The starting design was an antibody Fv modelled against an acyl carrier protein from Alphaproteobacteria, sitting mostly on the target's first helix and the loop after it. All structures and binding effects here are computed predictions, not experimental findings.

Target sequence: MSADNVFQRLSQVISRELGCDISDIHRDTSADDIDGWDSLAHARLILKIEEVFDLRLPGDKLFELDNVGDLVVLVSDAQG

Starting design: VH: QVQLQQWGAGLLKPSETLSLTCGVYGESFSNLLYSWVRQPPGKRLEWIGEIFNSGSTDYHPSLKSRVTISLDMSKNQFSLNLTSVTAADTAVYFCARQANEDPLVFGPWGQGTLVTVSS VL: DIQMTQSPSFVSASVGDRVTITCRASQGINSMLAWYQQKPGKAPKLVIYAASNLQSGVPSRFSGSGSGTEFTLTISSLQPEDFATYYCQHYFGTISFGQGTKLEIK

Predicted structure:
Amino acid sequence: MSADNVFQRLSQVISRELGCDISDIHRDTSADDIDGWDSLAHARLILKIEEVFDLRLPGDKLFELDNVGDLVVLVSDAQG
Amino acid sequence: QVQLQQWGAGLLKPSETLSLTCGVYGESFSNLLYSWVRQPPGKRLEWIGEIFNSGSTDYHPSLKSRVTISLDMSKNQFSLNLTSVTAADTAVYFCARQANEDPLVFGPWGQGTLVTVSS
Amino acid sequence: DIQMTQSPSFVSASVGDRVTITCRASQGINSMLAWYQQKPGKAPKLVIYAASNLQSGVPSRFSGSGSGTEFTLTISSLQPEDFATYYCQHYFGTISFGQGTKLEIK
């Protein structure tokens, strides 16, 4: 899946899981930019991403995510 | 103008597998969400699941163990398999594509297929 | 799971009437709500998305409002072609639909 396709799918998952407008999600969007994206919501979101992409994300790198763009890279790398 | 047309067997016995196909016409198959939704006679619509480009799926939790949605990019088609059917699976089944303005709602729909599971 | 409850279940109204249909969510869904019109033997048709956005090609007599747990669909001047069953749908976490409101023209 291309990086643009990963971003589109991640945006759909984030929008549905957090109940936010998909048009507000950009590669530079951070958790602070989205209402309700607290630590519990983040953990649930990661589990859903792993389910939807059928993969496991490296737990040590989850602490280093600054924005959605970093998450796109992490998911793309996990796909191979 | 995009159109969805669907086909598959409409009469099943208990324990059989429901298999439906949806063809997408009037546009190239693209990075869009495609979904299956069903409606038991006289009842509300029920979302079954969705598929995205390259095969990423999400399914309703109550159906996840029995449902498979698949994509054939070369034929502009996607399909539904629902295993181990019972009378509770009798419904009109619709395929749908995401709306242009919001990928999480349903825009164009197929014509619907009544699937009856005999008792 | 989030339950969607519509009221009323049935409306009988005349051409030209203002009709309001309500959808209530069992927990907050922000603005993640759509409205569909379905006529007998047909697939649903999207009317409203994101609680208040009118779908392209839908007449301007249709409008949606609400956020959180309470949402409405309003038809400002009912036309004969508007008789149908109307469903709300949430898309927060998962997807589910209301039980429907059947609108009949007197």
């Amino acid at each position: 899946m291309s990086a643009d396709n990963v971003f589109q799918r991640l945006s759909q998952v984030i929008s549905r899981e957090l109940g936010c407008d998909i048009s507000d999600i950009h590669r530079d969007t951070s958790a602070d930019d989205i209402d309700g994206w607290d630590s519990l919501a983040h953990a649930r979101l990661i589990l859903k991403i792993e389910e939807v992409f059928d993969l496991r994300l490296p737990g040590d790198k989850l602490f280093e995510l600054d924005n959605v763009g970093d998450l796109v890279v992490l998911v793309s790398d996990a796909q191979g | 103008q995009v159109q969805l047309q669907q086909w598959g067997a409409g009469l099943l016995k208990p324990s059989e597998t429901l298999s439906l196909t949806c063809g997408v016409y009037g546009e190239s198959f693209s990075n869009l969400l495609y979904s299956w939704v069903r409606q038991p006679p006289g009842k509300r619509l029920e979302w079954i699941g969705e598929i995205f480009n390259s095969g990423s799926t999400d399914y309703h939790p109550s159906l996840k163990s029995r449902v498979t949605i698949s994509l054939d990019m070369s034929k502009n088609q996607f399909s539904l398999n629902l295993t181990s059917v019972t009378a509770a699976d009798t419904a009109v089944y619709f395929c749908a594509r995401q709306a242009n303005e919001d990928p999480l709602v349903f825009g164009p729909w197929g014509q619907g297929t009544l699937v009856t599971v005999s008792s | 799971d989030i339950q969607m409850t519509q009221s009323p279940s049935f409306v009988s109204a005349s051409v030209g009437d203002r009709v309001t249909i309500t959808c209530r969510a069992s927990q907050g869904i922000n603005s993640m709500l759509a409205w569909y019109q379905q006529k007998p033997g047909k697939a649903p048709k999207l009317v409203i998305y994101a609680a208040s956005n009118l779908q392209s090609g839908v007449p301007s007599r249709f409008s949606g409002s609400g956020s959180g747990t309470e949402f409405t669909l309003t038809i400002s001047s009912l036309q004969p072609e508007d008789f149908a069953t109307y469903y709300c749908q949430h898309y927060f976490g998962t997807i589910s639909f209301g039980q429907g409101t059947k609108l009949e023209i007197k």

With each chain numbered sequentially, heavy-chain Phe52 lay against the target's Asn5, Arg9 and Gln12. Heavy-chain Glu50 and Asp58 formed salt bridges to basic target residues, while the light chain gathered around the target's Gly19.

## Step 1: Heavy-chain 52 and 57

Heavy-chain Phe52, in CDR-H2, was changed to Tyr, and heavy-chain Thr57, which grazed the target's Arg9 and Val52, to Ser. Predicted binding showed a large loss relative to the start, which remained the working design. No reliable pose emerged. Tyrosine's hydroxyl may have fitted poorly against the helix, though the two replacements could not be separated.

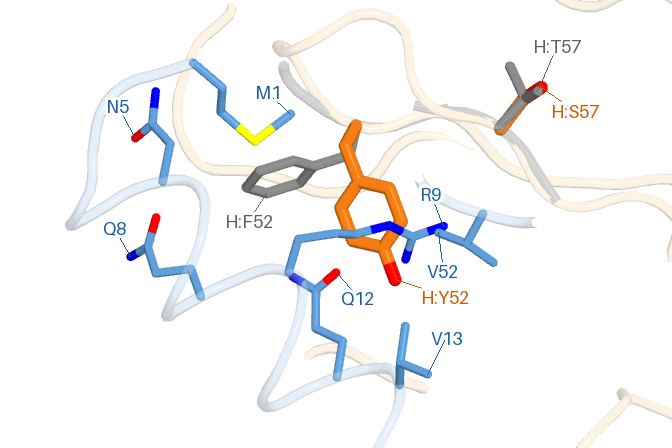
Heavy-chain Phe52 to Tyr and Thr57 to Ser, laid onto the earlier pose near target Asn5, Arg9 and Val52, with old side chains gray, new ones orange and target residues blue. Each close-up shows one of several predicted models, with close polar atoms joined by dashes; the text goes by what most predictions agree on, which may be fewer bonds.

## Step 2: Heavy-chain 33 and light-chain 92

Heavy-chain Leu33, resting on the target's Gln12, became Pro. Light-chain Phe92, covering target residues Glu17 to Gly19, became Tyr. The variant's modelled grip was far looser, and it was dropped. Its placement was too uncertain to interpret, although proline, which restricts the backbone, could have distorted CDR-H1.

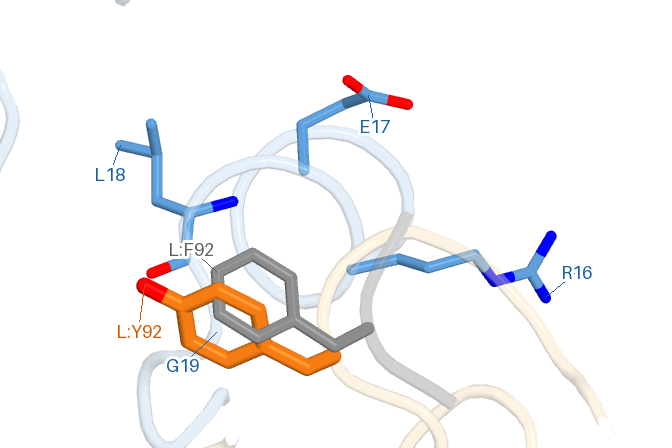
Light-chain Phe92 to Tyr, laid onto the earlier pose beside target Glu17, Leu18 and Gly19.

## Step 3: Heavy-chain 55 and 101, light-chain 92

This step took heavy-chain Gly55 to Ser and Glu101 to Asp, neither original having a steady target contact, and light-chain Phe92 to Arg. The variant was predicted to bind better and became the working design.

Light-chain Arg92 stayed against the target's Gly19 and hydrogen-bonded to the Leu18 backbone. Heavy-chain Ser55 and Asp101 only brushed the target's Met1 and Ile22, respectively. Arginine plausibly suited the helix end, where backbone carbonyls tend to be exposed, but the credit belonged to the trio.

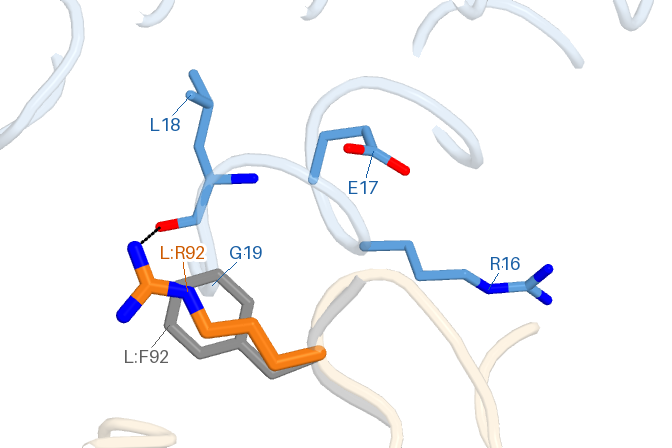
Light-chain Phe92 to Arg beside target Arg16, Glu17, Leu18 and Gly19.

## Step 4: Heavy-chain 57 and 104

Heavy-chain Thr57, still at the interface's edge, became Leu, and heavy-chain Leu104, lying against the target's Arg16, became Asn. The predicted effect on binding was about nil, so neither was kept. Asn104 hydrogen-bonded to Arg16, while Leu57 stayed peripheral. A polar contact may have roughly repaid the lost packing.

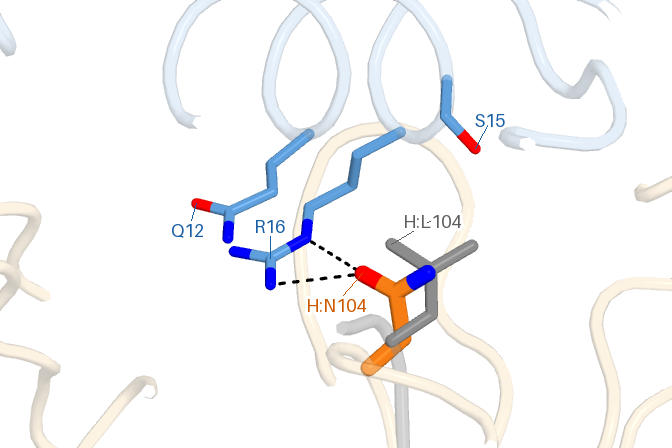
Heavy-chain Leu104 to Asn near target Gln12, Ser15 and Arg16.

## Step 5: Heavy-chain 31 and 58

Heavy-chain Asn31, then without a steady contact, became Arg. Heavy-chain Asp58, salt-bridged to the target's Lys48 but also near its Glu51 and Val52, became Asn. Computed binding fell far below the working design's, and the pair was discarded. There was no trustworthy pose, but removing an acid and adding a base probably suited this arginine- and lysine-bearing surface poorly.

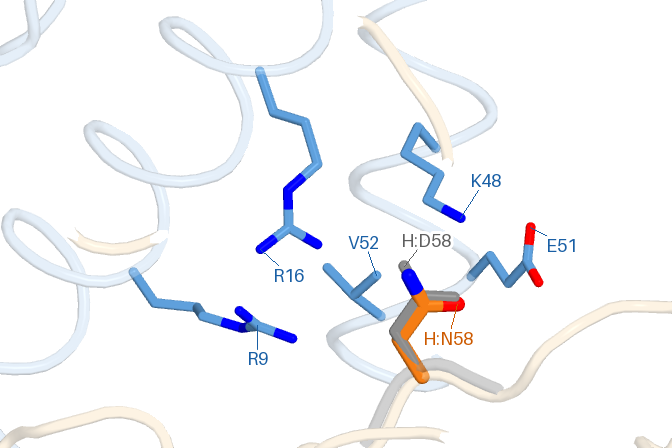
Heavy-chain Asp58 to Asn, laid onto the earlier pose near target Arg16, Lys48 and Glu51.

## Step 6: Heavy-chain 33 and light-chain 32

Heavy-chain Leu33, lightly touching the target's Arg9, Gln12 and Arg16, became Met. Light-chain Met32, nestled against the target's Gly19, became Tyr. The predicted grip was much looser, and the working design stood. The variant found no dependable pose. A rigid ring might have crowded the target loop, though either replacement could have been responsible.

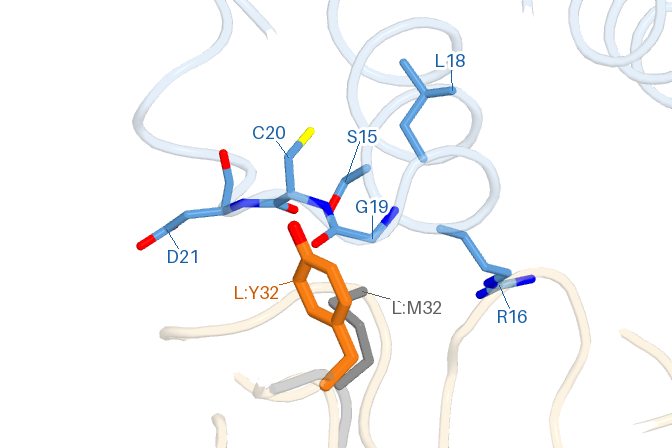
Light-chain Met32 to Tyr, laid onto the earlier pose near target Gly19, Cys20 and Asp21.

## Step 7: Heavy-chain 52 and 55

Heavy-chain Phe52, now spanning the target's Met1, Asn5, Gln8, Arg9 and Gln12, became Tyr. Heavy-chain Ser55, just reaching that Met1, became Arg. The variant was expected to bind worse and was set aside.

The pose shifted, leaving Tyr52 against the target's Val52 and Arg55 without a steady partner. Heavy-chain Glu50 and Ser56 lost their bonds to the target's Arg9. Tyrosine had now featured here in two losses, suggesting that the helix preferred an unsubstituted ring.

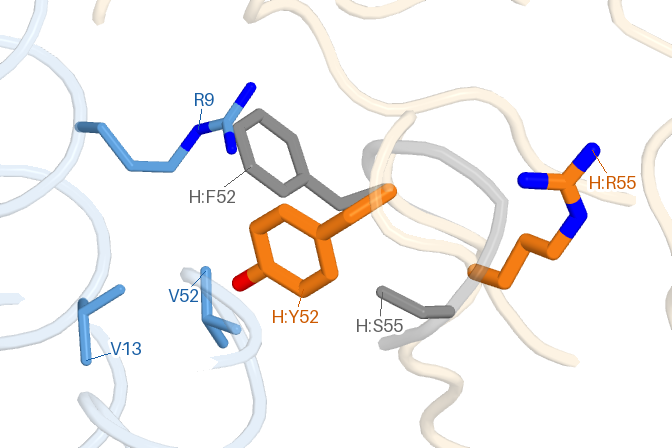
Heavy-chain Phe52 to Tyr and Ser55 to Arg near target Arg9, Val13 and Val52, with the old binder laid onto the new pose.

## Step 8: Heavy-chain 29 and 103

Heavy-chain Phe29 in CDR-H1 became Asp, and Pro103 in CDR-H3 became Asn. Neither had a steady target contact in the working design. The prediction was enhanced binding, and both were carried forward. The new residues made no steady contacts either, so any explanation, such as altered loop shape, remained a guess.

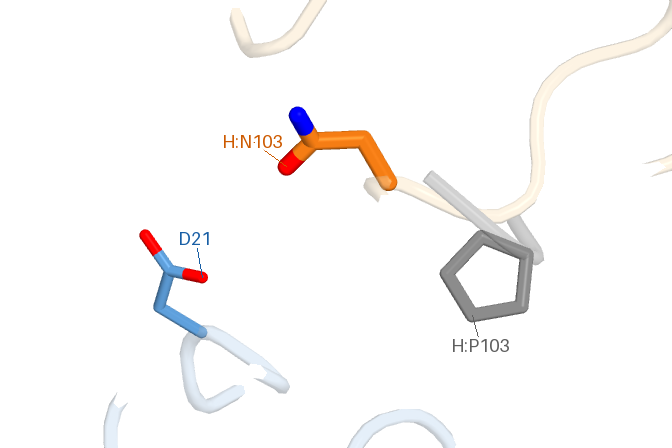
Heavy-chain Pro103 to Asn and target Asp21, with the old binder laid onto the new pose.

## Step 9: Heavy-chain 28 and 102

Heavy-chain Ser28, with no steady contact, became Ile, and heavy-chain Asp102, skimming the target's Ile22, became Asn. Modelled binding showed a gain, making this the working design.

Ile28 gained no steady contact, and Asn102 brushed the target's Asp21, Ile22 and Ser23. Heavy-chain Asn31 regained a hydrogen bond to the target's Asn5, while heavy-chain Asn100 lost its bonds to the helix. Removing a negative charge near Asp21 may have helped, but that was not isolated.

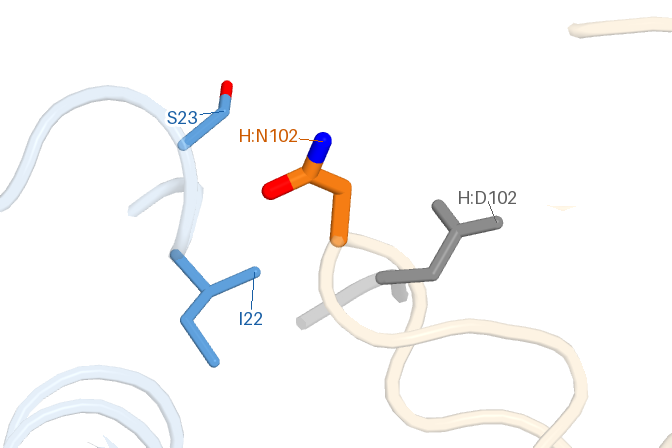
Heavy-chain Asp102 to Asn beside target Ile22 and Ser23.

## Step 10: Light-chain 30 and 32

Light-chain Asn30, hydrogen-bonded to the target's Gly19 backbone, became Thr, and light-chain Met32, lying against the same glycine, became Asp. The computed grip was looser, and neither was retained. Thr30 merely grazed the target's Asp21, and Asp32 sat close to that same acid. Charge repulsion and the lost Gly19 contacts were the likely costs.

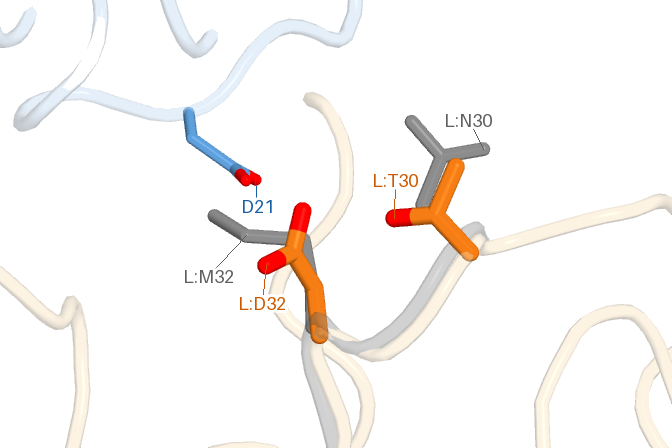
Light-chain Met32 to Asp and Asn30 to Thr near target Asp21, with the old binder laid onto the new pose.

## Step 11: Heavy-chain 104 and light-chain 95

Heavy-chain Leu104, by now against the target's Gln12 and Ile22, became Ser. Light-chain Ile95, just touching the target's Arg16, became Val. The variant was predicted to bind worse and went no further. Ser104 scarcely reached Arg16, and Val95 had no steady contact. Since Asn104 had been tolerated in step 4, shorter reach seemed a likelier cause than polarity alone.

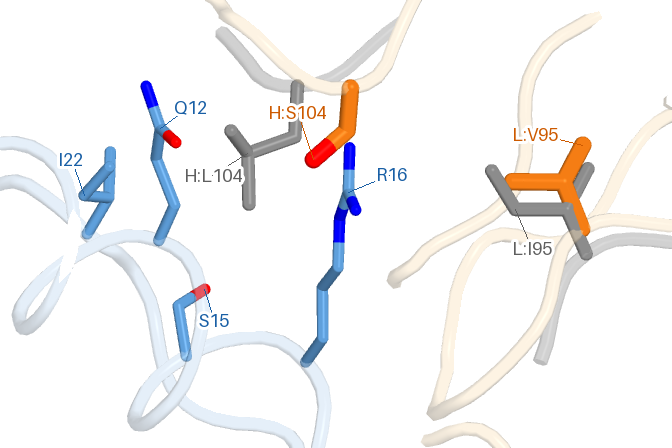
Heavy-chain Leu104 to Ser and light-chain Ile95 to Val near target Gln12, Arg16 and Ile22.

## Step 12: Heavy-chain 31 and 57

Heavy-chain Asn31, bonded to the target's Asn5 and resting on its Gln8, became Val, and the peripheral heavy-chain Thr57 became Leu. The model called it reduced binding, so the working design stayed. Leu57 made a backbone hydrogen bond with the target's Val52, but Val31 kept only a faint touch on Gln8. Leu57 had been tolerated in step 4, pointing suspicion at valine, whose side chain cannot hydrogen-bond.

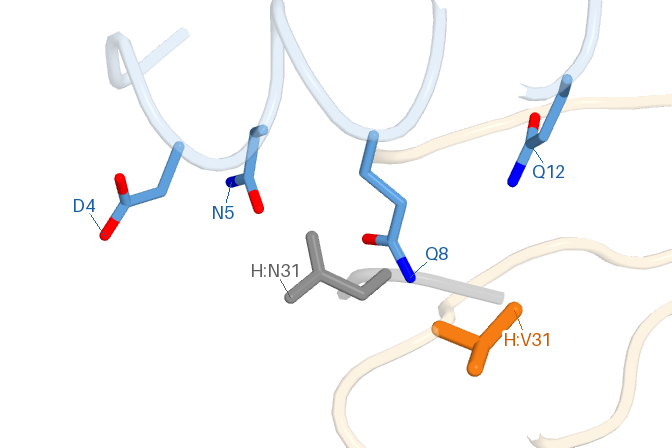
Heavy-chain Asn31 to Val near target Asp4, Asn5, Gln8 and Gln12.

## Step 13: Heavy-chain 50 and 57

Heavy-chain Glu50, salt-bridged to the target's Arg9 and Arg16, became Lys, and heavy-chain Thr57 became Val. Predicted binding suffered a large loss, and the variant was dropped. No credible pose remained. Placing a positive charge by two arginines probably mattered more than the mild change at position 57.

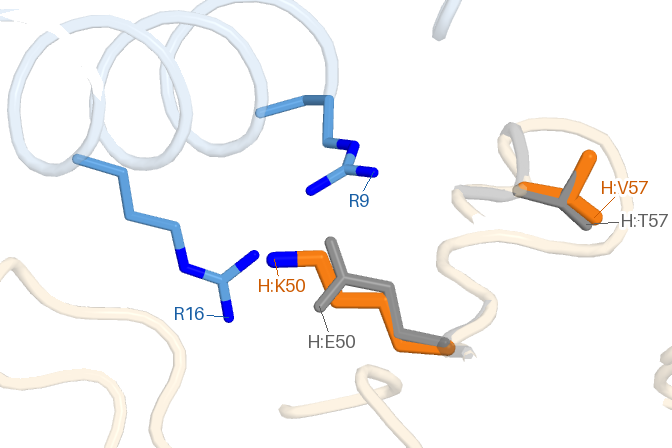
Heavy-chain Glu50 to Lys and Thr57 to Val, laid onto the earlier pose near target Arg9 and Arg16.

## Step 14: Heavy-chain 52 and light-chain 92

Heavy-chain Phe52, spread along the target helix, became His. Light-chain Arg92, bonded to the target's Leu18 backbone, became Tyr. The modelled grip was far looser, and neither was adopted. His52 packed against only the target's Asn5 and Arg9, while Tyr92 touched its Leu18 and Gly19 without the hydrogen bond. Both ends of the interface appeared to have weakened.

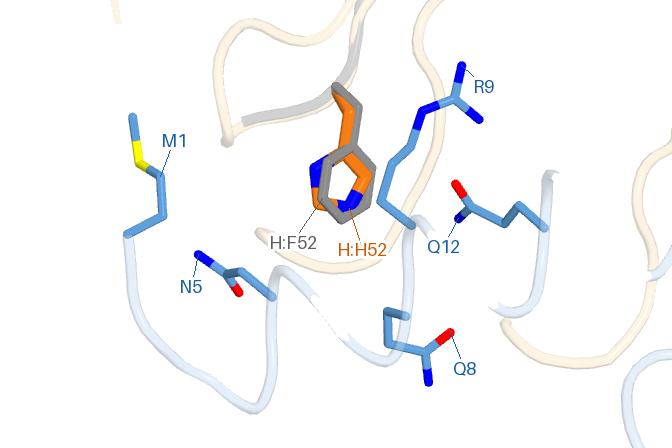
Heavy-chain Phe52 to His near target Met1, Asn5, Gln8, Arg9 and Gln12.

## Step 15: Heavy-chain 33 and 52

Heavy-chain Leu33, against the target's Gln12, became Asn, and neighboring Phe52, which shared that contact, became Ser. The variant was expected to bind far worse and was discarded. Asn33 hydrogen-bonded to Gln12, but Ser52 had no steady contact, and heavy-chain Asn31 and Asn53 lost their bonds to the target's Asn5. A new hydrogen bond apparently could not replace the ring's broad packing.

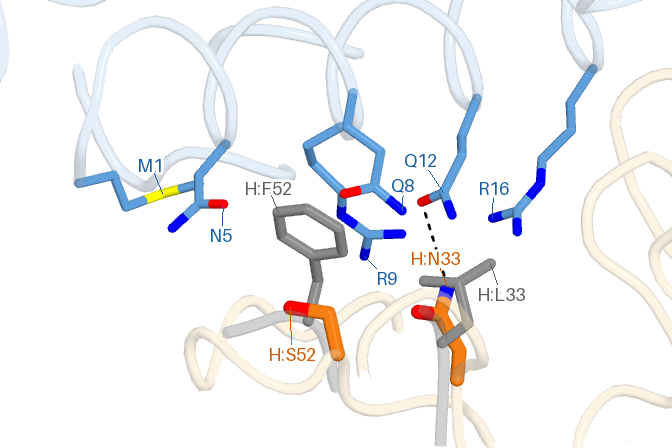
Heavy-chain Phe52 to Ser and Leu33 to Asn near target Asn5, Arg9 and Gln12.

## The final design

The best design came from step 9, with a confidently modelled interface and far better predicted binding than the start. It carried heavy-chain Ile28, Asp29, Ser55, Asp101, Asn102 and Asn103, plus light-chain Arg92.

Final design: VH: QVQLQQWGAGLLKPSETLSLTCGVYGEIDSNLLYSWVRQPPGKRLEWIGEIFNSSSTDYHPSLKSRVTISLDMSKNQFSLNLTSVTAADTAVYFCARQANDNNLVFGPWGQGTLVTVSS VL: DIQMTQSPSFVSASVGDRVTITCRASQGINSMLAWYQQKPGKAPKLVIYAASNLQSGVPSRFSGSGSGTEFTLTISSLQPEDFATYYCQHYRGTISFGQGTKLEIK

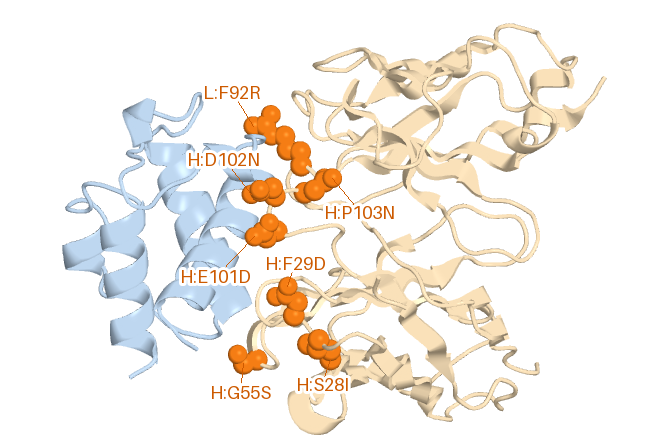
The final complex, with the target pale blue, the binder pale orange and side chains differing from the start as orange spheres.

## What this target wants

Replacements always came in groups, so these preferences are inferences. Along the target's first helix, the predictions favored Phe at heavy-chain 52, Leu at 33, a hydrogen-bonding Asn at 31 and enough reach at 104. They favored acids at heavy-chain 50 and 58, facing the target's Arg9, Arg16 and Lys48. Around the target's Leu18 and Gly19, they favored backbone hydrogen bonds from light-chain Asn30 and Arg92, with Met32 packed alongside.

They argued against Tyr, His or Ser at heavy-chain 52, Tyr at light-chain 32 or 92, a positive charge facing the target's arginines, and an acid close to its Asp21.